# Antibody variants against a *Limosilactobacillus fermentum* glutaredoxin family protein

The target, a glutaredoxin family protein from *Limosilactobacillus fermentum*: MIIIYTQDDCLQCHFAKRYLQERHIEFKEVNISKDLKAKKMLIKDGWRRTPVMVVNNQWFSGFQPHRLKKLEQQPKPRPRELAR

The starting antibody Fv, numbered sequentially along each chain: VH: QVQLLESGGKLVKPGGSLRLSCAASGFTFSDYDSIWIRQAPGKGLEWISYISDLGEYIIYADSLMGRFTISRDNAKNSLYLQMNSLRTEDTAVYYCARHNSFDAINEDDEPYVDHWGQGTLVTVSS VL: DIVMTQSPLSLPVTPGEPASISCRSSQSLLYSDGSRLLEWYLQKPGQSPQLLIYLVSKRASGVPDRFSGSGSGTDFTLKISRVEAEDAGVYYCMQFMNFQLTFGGGTKVEIK

The predicted pose of the binder on its target:
């Protein structure tokens, strides 16, 4: 699961969300403009700029598509295979 | 203090290529997104391209049809615009500018302040 | 693509009088999170453009309080409560939505 810490009006936050949405990748958004506890946690942990992203337990700041590339490469389901 | 200085504008024939540079000083260049804008003589402002602070995300105006490439080198505090297949319609003053992403977390944010360079003239003529 | 339409194209103003400039977008400028990425710029004769207003209504650093911005959705307004001679120039609105930056066509304010 991907978590994105965002805030209102943040440009790179919009880019990151749009990138994931266009690729049908699920994510959880935590908007620190509305979540003071999350904001204080990020400040305490030394984060300076949104988006702060958590991808496979790796934390990074900024919209960095190269860190998201591997999520794009899901194989297509084969026709006629039974879902179980 | 804060400075953005464009260079490289000159007279070029149609079909030619030209590389513009923008030198940043007096601020932390890698903290800001950057934009190229142009203004044809007697005309309004036209956005060309945007590049994020780390250089990881780039957008172009559709009207450029893949002829221009934006890049940045944060170690050299420099922004670039490579222009290929130039047309007479590309004649303009080219500005570089910094842009805030509204992304700082702590409460030490200052009011937004932009900065534009003085511009460099590109003339495309036979 | 989002088109920004400004009116009027030219605005002669007597010093000390108010001025109002309109900017209309072809699409609503609201993101799902309520973001409003609309800015106003002034280009004085012979100078580079300078930011006046960001996020619809916030004055940039150093901008006098006679400048104010307002609006929502598709309709935005810049007002100058008492025009001064130094306010002459071309005013542009600019939006940053759906990965497109678009300037309005400009409004030339002339001091009579």

All structures and binding effects here are predicted rather than measured, and may be mistaken.

## 1. VL L55F

VL L55, in CDR-L2, rests against target D9. Bearing the L55F substitution, the binder is predicted to bind less strongly. The ring still meets D9, and VL K58 gains a salt bridge there, so the contacts do not readily explain the loss. The starting design remains the incumbent.

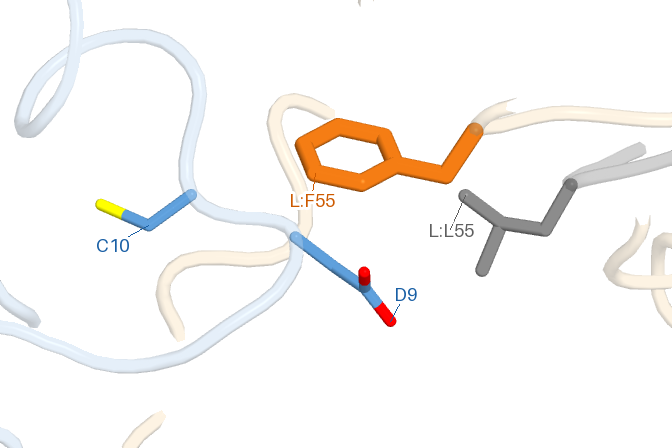
VL L55F beside target D9 and C10, with the old side chain gray, the new one orange and the target blue. These views use one predicted model apiece and draw its polar contacts as dashes; the text goes by what most predictions agree on, which may be fewer bonds.

## 2. VH I105E + VL D33K

VH I105, in CDR-H3, nestles among target I32, L42, I43 and W47 to T50, and shares a backbone hydrogen bond with R48. VL D33 lies near the like-charged target D8. The I105E + D33K variant probably binds far less strongly, and cannot be placed reliably on the target. Burying a carboxylate in a largely hydrophobic pocket is the likelier cause, although the swaps are not separated.

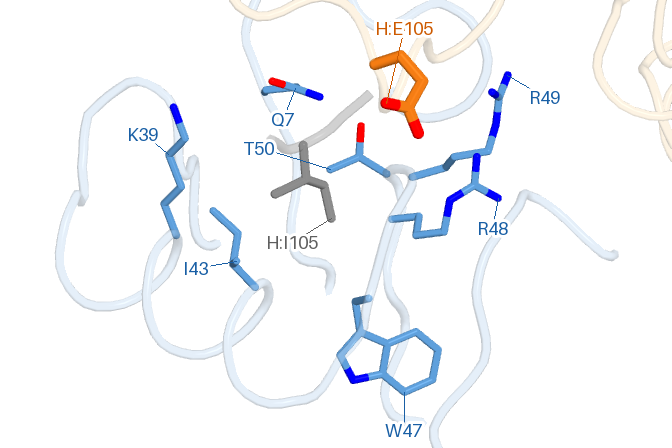
VH I105E, laid onto the earlier design's pose, with target K39, I43, W47 and R48.

## 3. VH D103N + VL Y31F + VL L101F

VH D103 forms a salt bridge with target R49 and backbone hydrogen bonds to Q7 and T50. VL Y31 touches target H14, while VL L101 has no lasting contact. Under these three swaps, the interface is predicted to become stronger, and the variant becomes the incumbent.

VH N103 keeps the backbone bonds, trades the salt bridge for a hydrogen bond, and adds a bond to the target's T50 backbone. VL F31 extends along the target helix to R18 and Q21, and VL F101 grazes target L11 and F15. The amide's hydrogen donor and the broader ring packing may both help, but neither is isolated.

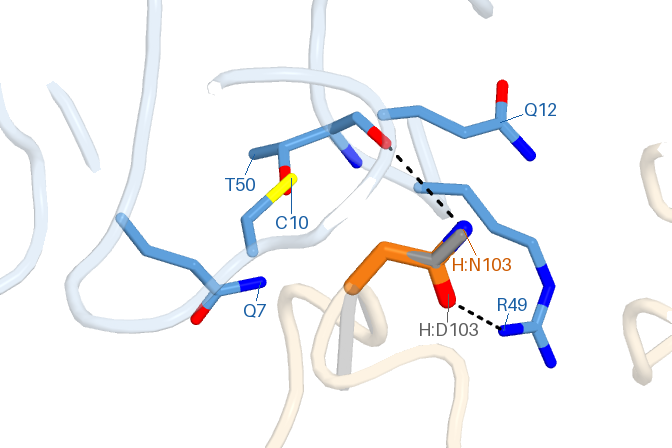
VH D103N with target Q7, R49 and T50.

## 4. VH D33E + VH Y50F + VH N103Y

VH D33 hydrogen-bonds to target Q12, VH Y50 lies against target L11 and F15, and VH N103 engages target Q7, R49 and T50. Set against the incumbent, this variant shows a large predicted loss in affinity. E33 retains its bond, but F50 touches only F15, and Y103 keeps only backbone bonds. A bulky ring may be unable to reproduce the amide's close polar fit.

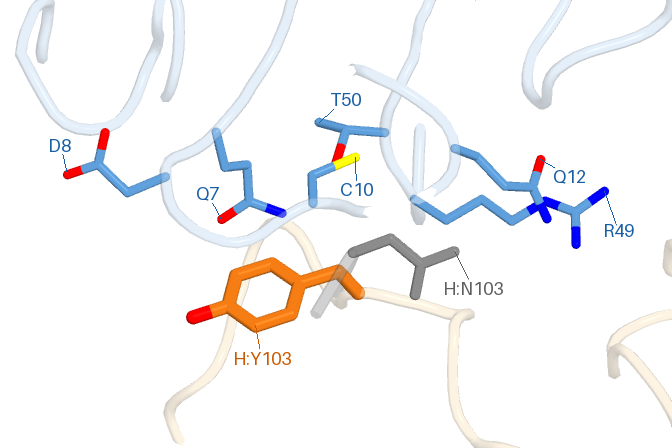
VH N103Y with target Q7, R49 and T50.

## 5. VH I105V + VH Y112L + VL F31Y

VH I105 fills its pocket, VH Y112 makes no persistent contact, and VL F31 spans target H14, R18 and Q21. The predicted effect of these swaps on binding is strongly unfavorable. The shorter V105 loses target L42, W47 and T50, the restored Y31 retreats to H14, and L112 stays uninvolved. Reduced packing at both sites plausibly contributes.

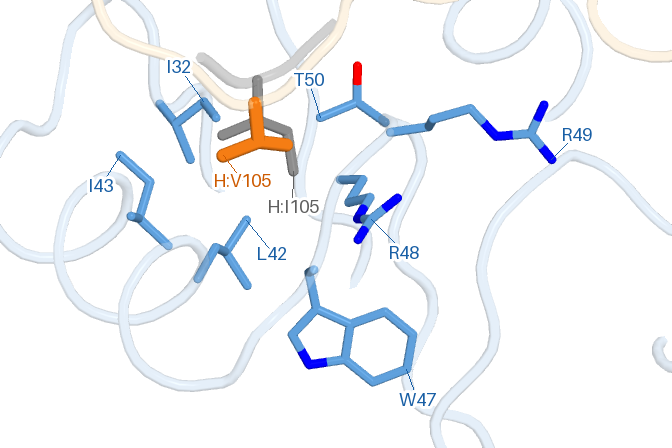
VH I105V with target I32, L42, I43 and W47.

## 6. VH Y50W + VH Y112K + VL N98H

VH Y50 contacts target L11 and F15, VH Y112 has no regular partner, and VL N98 hydrogen-bonds to target R18. Bearing these substitutions, the binder is expected to bind much less strongly. W50 keeps only F15, K112 finds no partner, and H98 merely brushes R18. Both larger rings may fit poorly, though their shares of the loss are unknown.

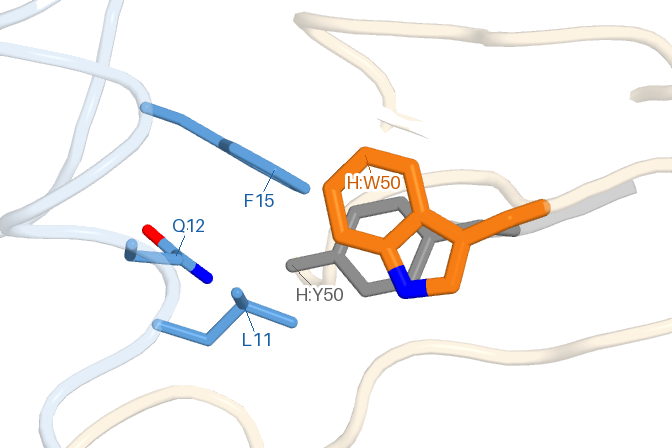
VH Y50W with target L11, Q12 and F15.

## 7. VH D53P

VH D53, in CDR-H2, hydrogen-bonds to target Q12; its original salt bridge to target R49 has been absent since trial 3. The D53P variant probably binds about as strongly, and the incumbent stands. Proline only skims Q12, but VH S101 gains a hydrogen bond to that residue, which may compensate.

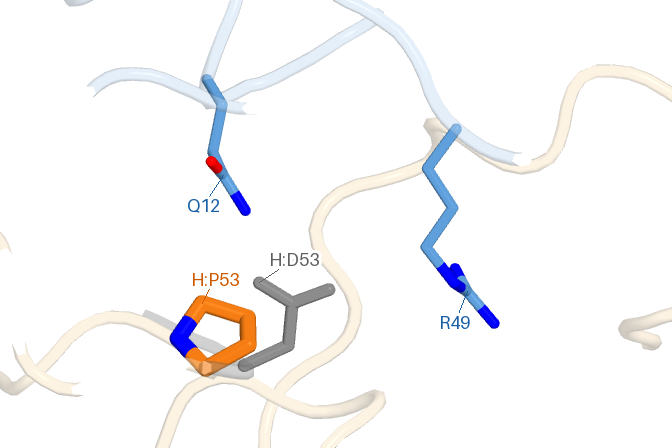
VH D53P with target Q12 and R49.

## 8. VH A104L

VH A104, in CDR-H3, bonds to target Q7 through its backbone. Under A104L, the modelled interface becomes stronger, and the swap is carried forward. Leucine makes the same bond and no new contact. Around it, VH D53 regains its salt bridge to target R49 and VH I105 reaches target K39, while VH N103 lets go of R49. The benefit therefore seems indirect, perhaps a change in how the loop sits.

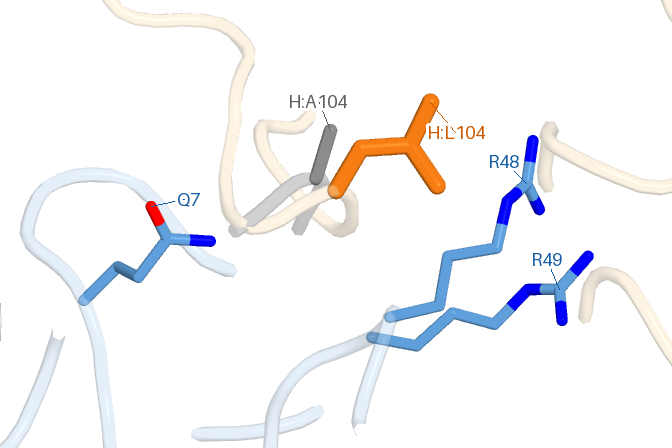
VH A104L with target Q7, R48 and R49.

## 9. VH D109S + VL F96I

VH D109 has no stable contact, and VL F96, in CDR-L3, touches target L11. This variant yields a predicted gain in affinity and becomes the incumbent. I96 reaches both L11 and F15, while S109 still has no partner. A branched aliphatic side chain may suit this hydrophobic patch better than a flat ring, although removing the charge from CDR-H3 could also matter.

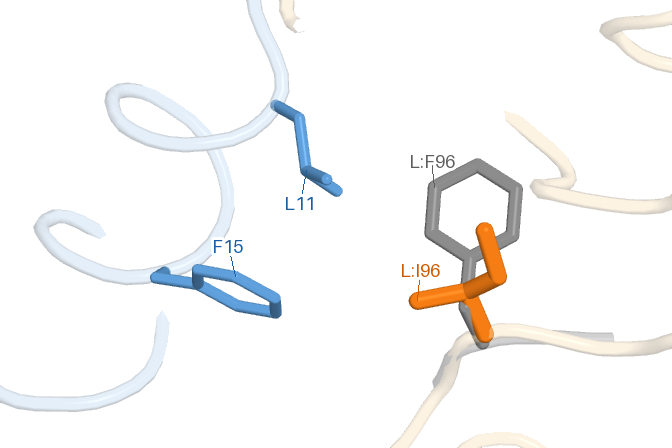
VL F96I with target L11 and F15.

## 10. VH D53P + VL S35K + VL M97Y

VH D53 now engages both target Q12 and R49. VL S35 grazes target H14, and VL M97 packs against it. The computed effect of the three swaps is strongly unfavorable to binding. P53 loses both polar bonds, and VH D33 also releases Q12. K35 forms a salt bridge with target D8 but approaches the like-charged K17, while Y97 moves from H14 to R18. The new salt bridge apparently cannot offset these changes.

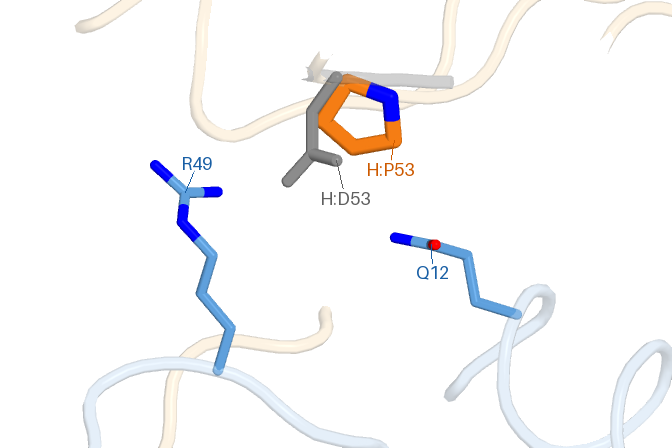
VH D53P with target Q12 and R49.

## 11. VH F102G + VL N98Q

VH F102 lies against target D9, and VL N98 hydrogen-bonds to target R18. Bearing both substitutions, the binder is predicted to bind far less strongly. G102 exchanges the D9 packing for a backbone bond to target Q7, and Q98 keeps its bond to R18. Elsewhere, VH I59 and VL I96 lose target F15, and VL F99 loses target Y19. A loosened grip on that helix may be responsible.

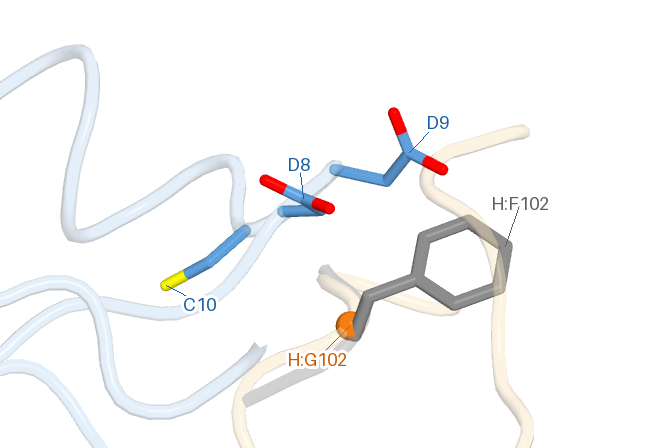
VH F102G with target D8, D9 and C10.

## 12. VH D53P + VL M97Y

VH D53 bonds to target Q12 and R49, and VL M97 touches target H14. The D53P + M97Y variant probably binds much less strongly. P53 scarcely reaches Q12, Y97 has no lasting contact, and VH D33 again releases Q12. The loss in trial 10 thus does not require S35K. Since proline was tolerated in trial 7, the cause may be Y97, the salt bridge that D53 has since regained, or both.

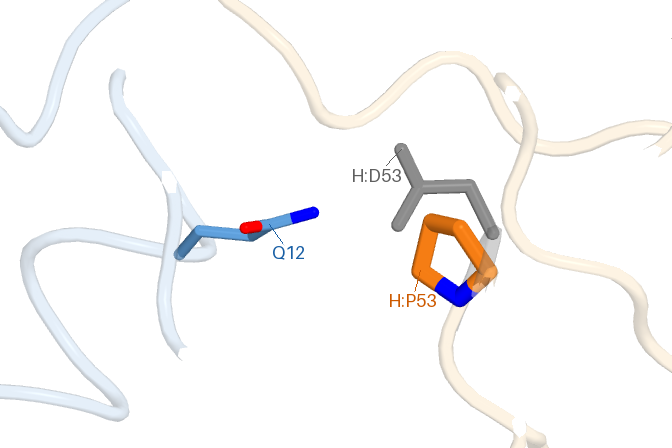
VH D53P near target Q12, with the old binder laid onto the new pose.

## 13. VH Y50N + VH L54V + VH I59M

VH Y50 and I59 both press on target F15, and VH L54 lies against target R49. Under these CDR-H2 swaps, the interface is predicted to become much weaker. None of the replacements holds a contact, and VH E56 loses its hydrogen bond to target Q64. Stripping hydrophobic cover from F15 is a likely part of the cost.

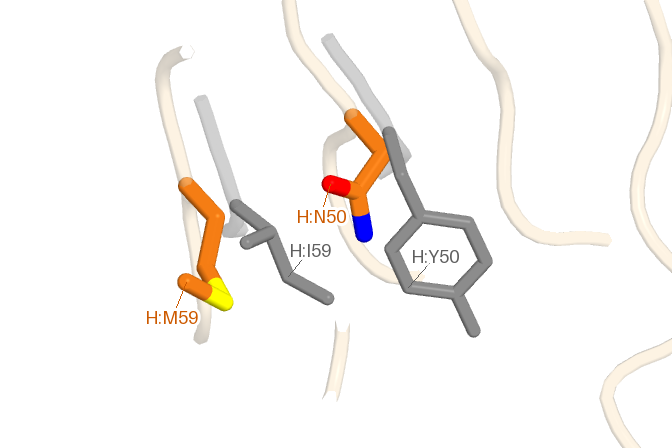
VH Y50N and I59M, with the old binder laid onto the new pose and no target residue close enough to draw.

## 14. VH Y50F

VH Y50 contacts target F15 in the incumbent. Variant Y50F shows a predicted loss in affinity. The ring touches both target L11 and F15, but VH I59 slips off F15. The tyrosine hydroxyl has no evident bond to the target, so it may instead help position neighboring binder residues. This swap could also account for some of the loss in trial 4.

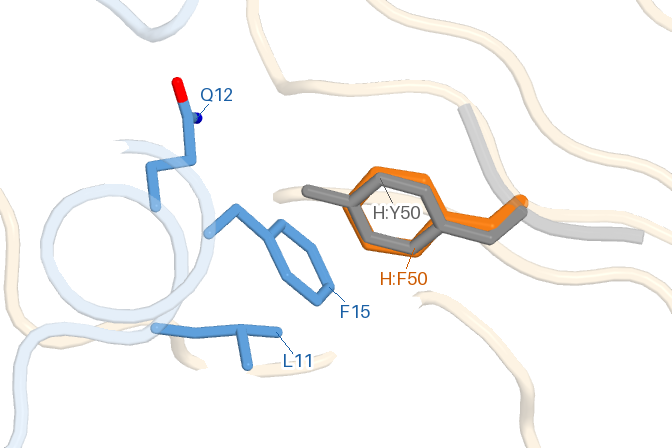
VH Y50F with target L11, Q12 and F15.

## 15. VH H99L + VL M97Y

VH H99 lightly touches target L11, and VL M97 rests on target H14. The predicted effect of this pair on binding is strongly unfavorable. L99 remains marginal, while Y97 leaves H14 and only brushes R18. VL F31 also loses target K17, R18 and Q21, suggesting that the bulkier tyrosine disturbs how VL sits on the helix.

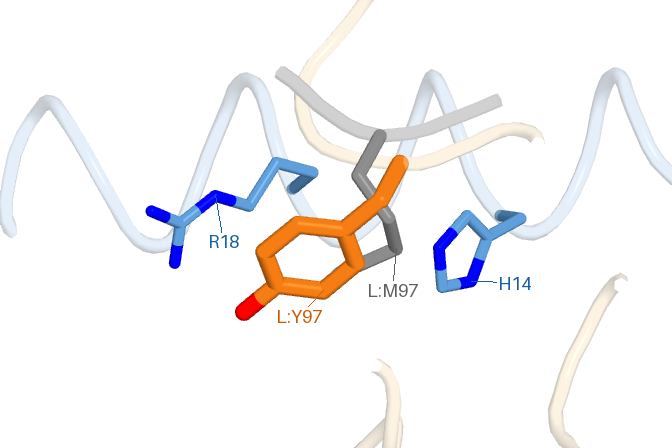
VL M97Y with target H14 and R18.

## 16. VH F102G + VL M97Y

VH F102 covers target D9, and VL M97 meets target H14. Bearing these substitutions, the binder is expected to bind less strongly. G102 again bonds to target Q7, Y97 hardly reaches target R18, and VL F31 loses the same contacts as in trial 15. Every variant containing M97Y fares worse, which implicates it, although it is never tried alone.

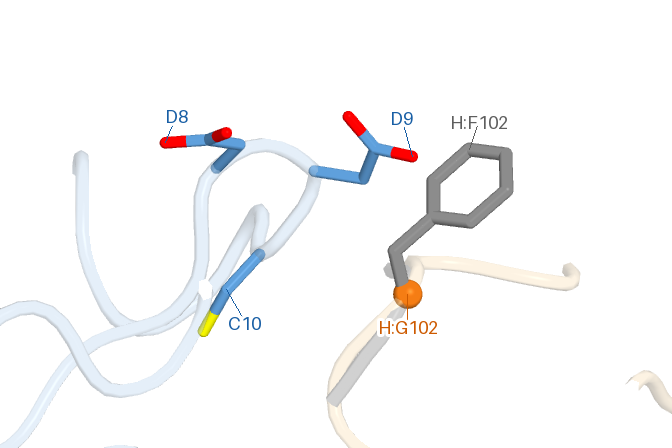
VH F102G with target D8, D9 and C10.

## 17. VH Y57T + VH F102G

VH Y57 spreads over target F15, F63 and P65, and VH F102 touches target D9. The Y57T + F102G variant probably binds about as strongly, and the incumbent is kept. T57 gives up F15 and P65 but stays against F63 and hydrogen-bonds to its backbone, while G102 bonds to target Q7. These bonds may repay the lost packing. F102G is therefore not always costly, which casts suspicion on N98Q in trial 11.

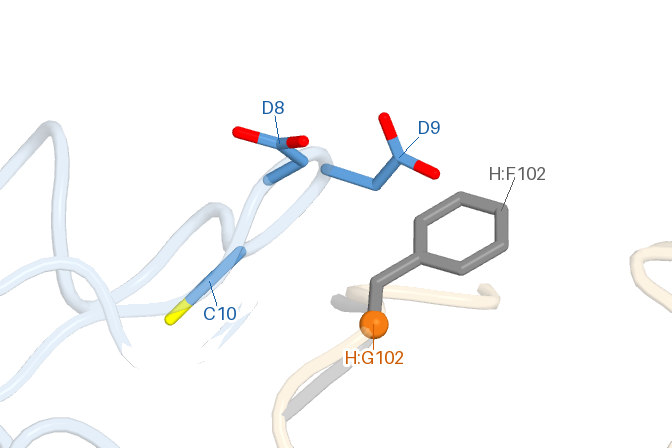
VH F102G with target D8, D9 and C10.

## 18. VH S101G + VH L104T

VH S101 and L104 bond through their backbones to target L11 and Q7, respectively. Under S101G + L104T, the modelled interface becomes neither stronger nor weaker, and the incumbent stays. G101 loses its bond and skims target D9, T104 retains Q7, and VH Y112 replaces VL L55 against D9. Leucine thus seems not to be uniquely required at position 104.

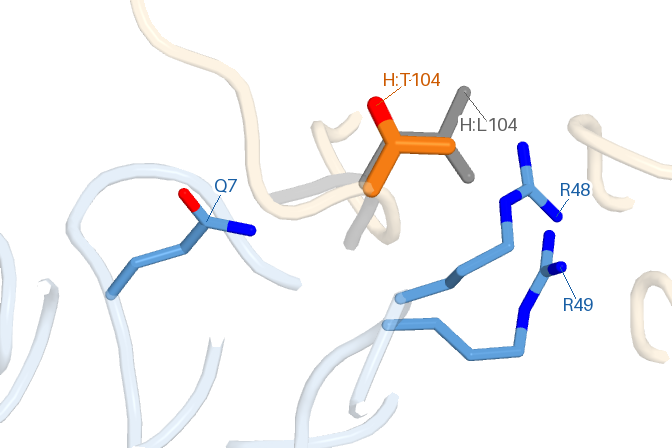
VH L104T with target Q7, R48 and R49.

## What the target wants from a binder

The best design is that of trial 9, carrying VH D103N + A104L + D109S and VL Y31F + F96I + L101F. It is predicted to bind far more strongly than the starting design, with a confidently modelled interface.

Its sequence: VH: QVQLLESGGKLVKPGGSLRLSCAASGFTFSDYDSIWIRQAPGKGLEWISYISDLGEYIIYADSLMGRFTISRDNAKNSLYLQMNSLRTEDTAVYYCARHNSFNLINEDSEPYVDHWGQGTLVTVSS VL: DIVMTQSPLSLPVTPGEPASISCRSSQSLLFSDGSRLLEWYLQKPGQSPQLLIYLVSKRASGVPDRFSGSGSGTDFTLKISRVEAEDAGVYYCMQIMNFQFTFGGGTKVEIK

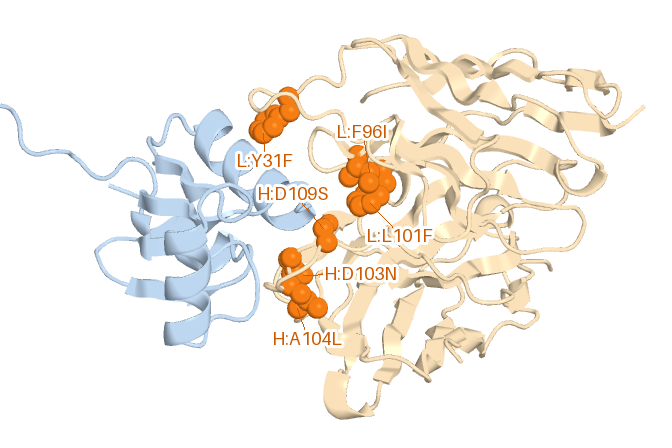
The final complex, with the target pale blue, the binder pale orange and side chains that differ from the start as orange spheres.

The predictions favor a CDR-H3 that bonds through its backbone to target Q7, R48 and T50 and fills the pocket lined by target I32, L42, I43 and W47. That calls for a full-sized hydrophobic residue such as isoleucine at VH 105, preceded by a compact amide at 103 and leucine rather than alanine at 104.

On the target helix, they favor hydrophobic cover for L11 and F15, supplied by VH Y50 and I59 and VL I96. VL F31 and M97 pack around target H14, while VL N98 bonds to target R18 and VH D33 and D53 to target Q12. VH 57, 101 and 102 appear more tolerant in some combinations.

The predictions disfavor enlarging VL L55 to phenylalanine or removing the hydroxyl of VH Y50. On the less direct evidence of combined swaps, they also disfavor tyrosine at VL 97 or VH 103, replacing VL N98, and charging or shortening VH I105.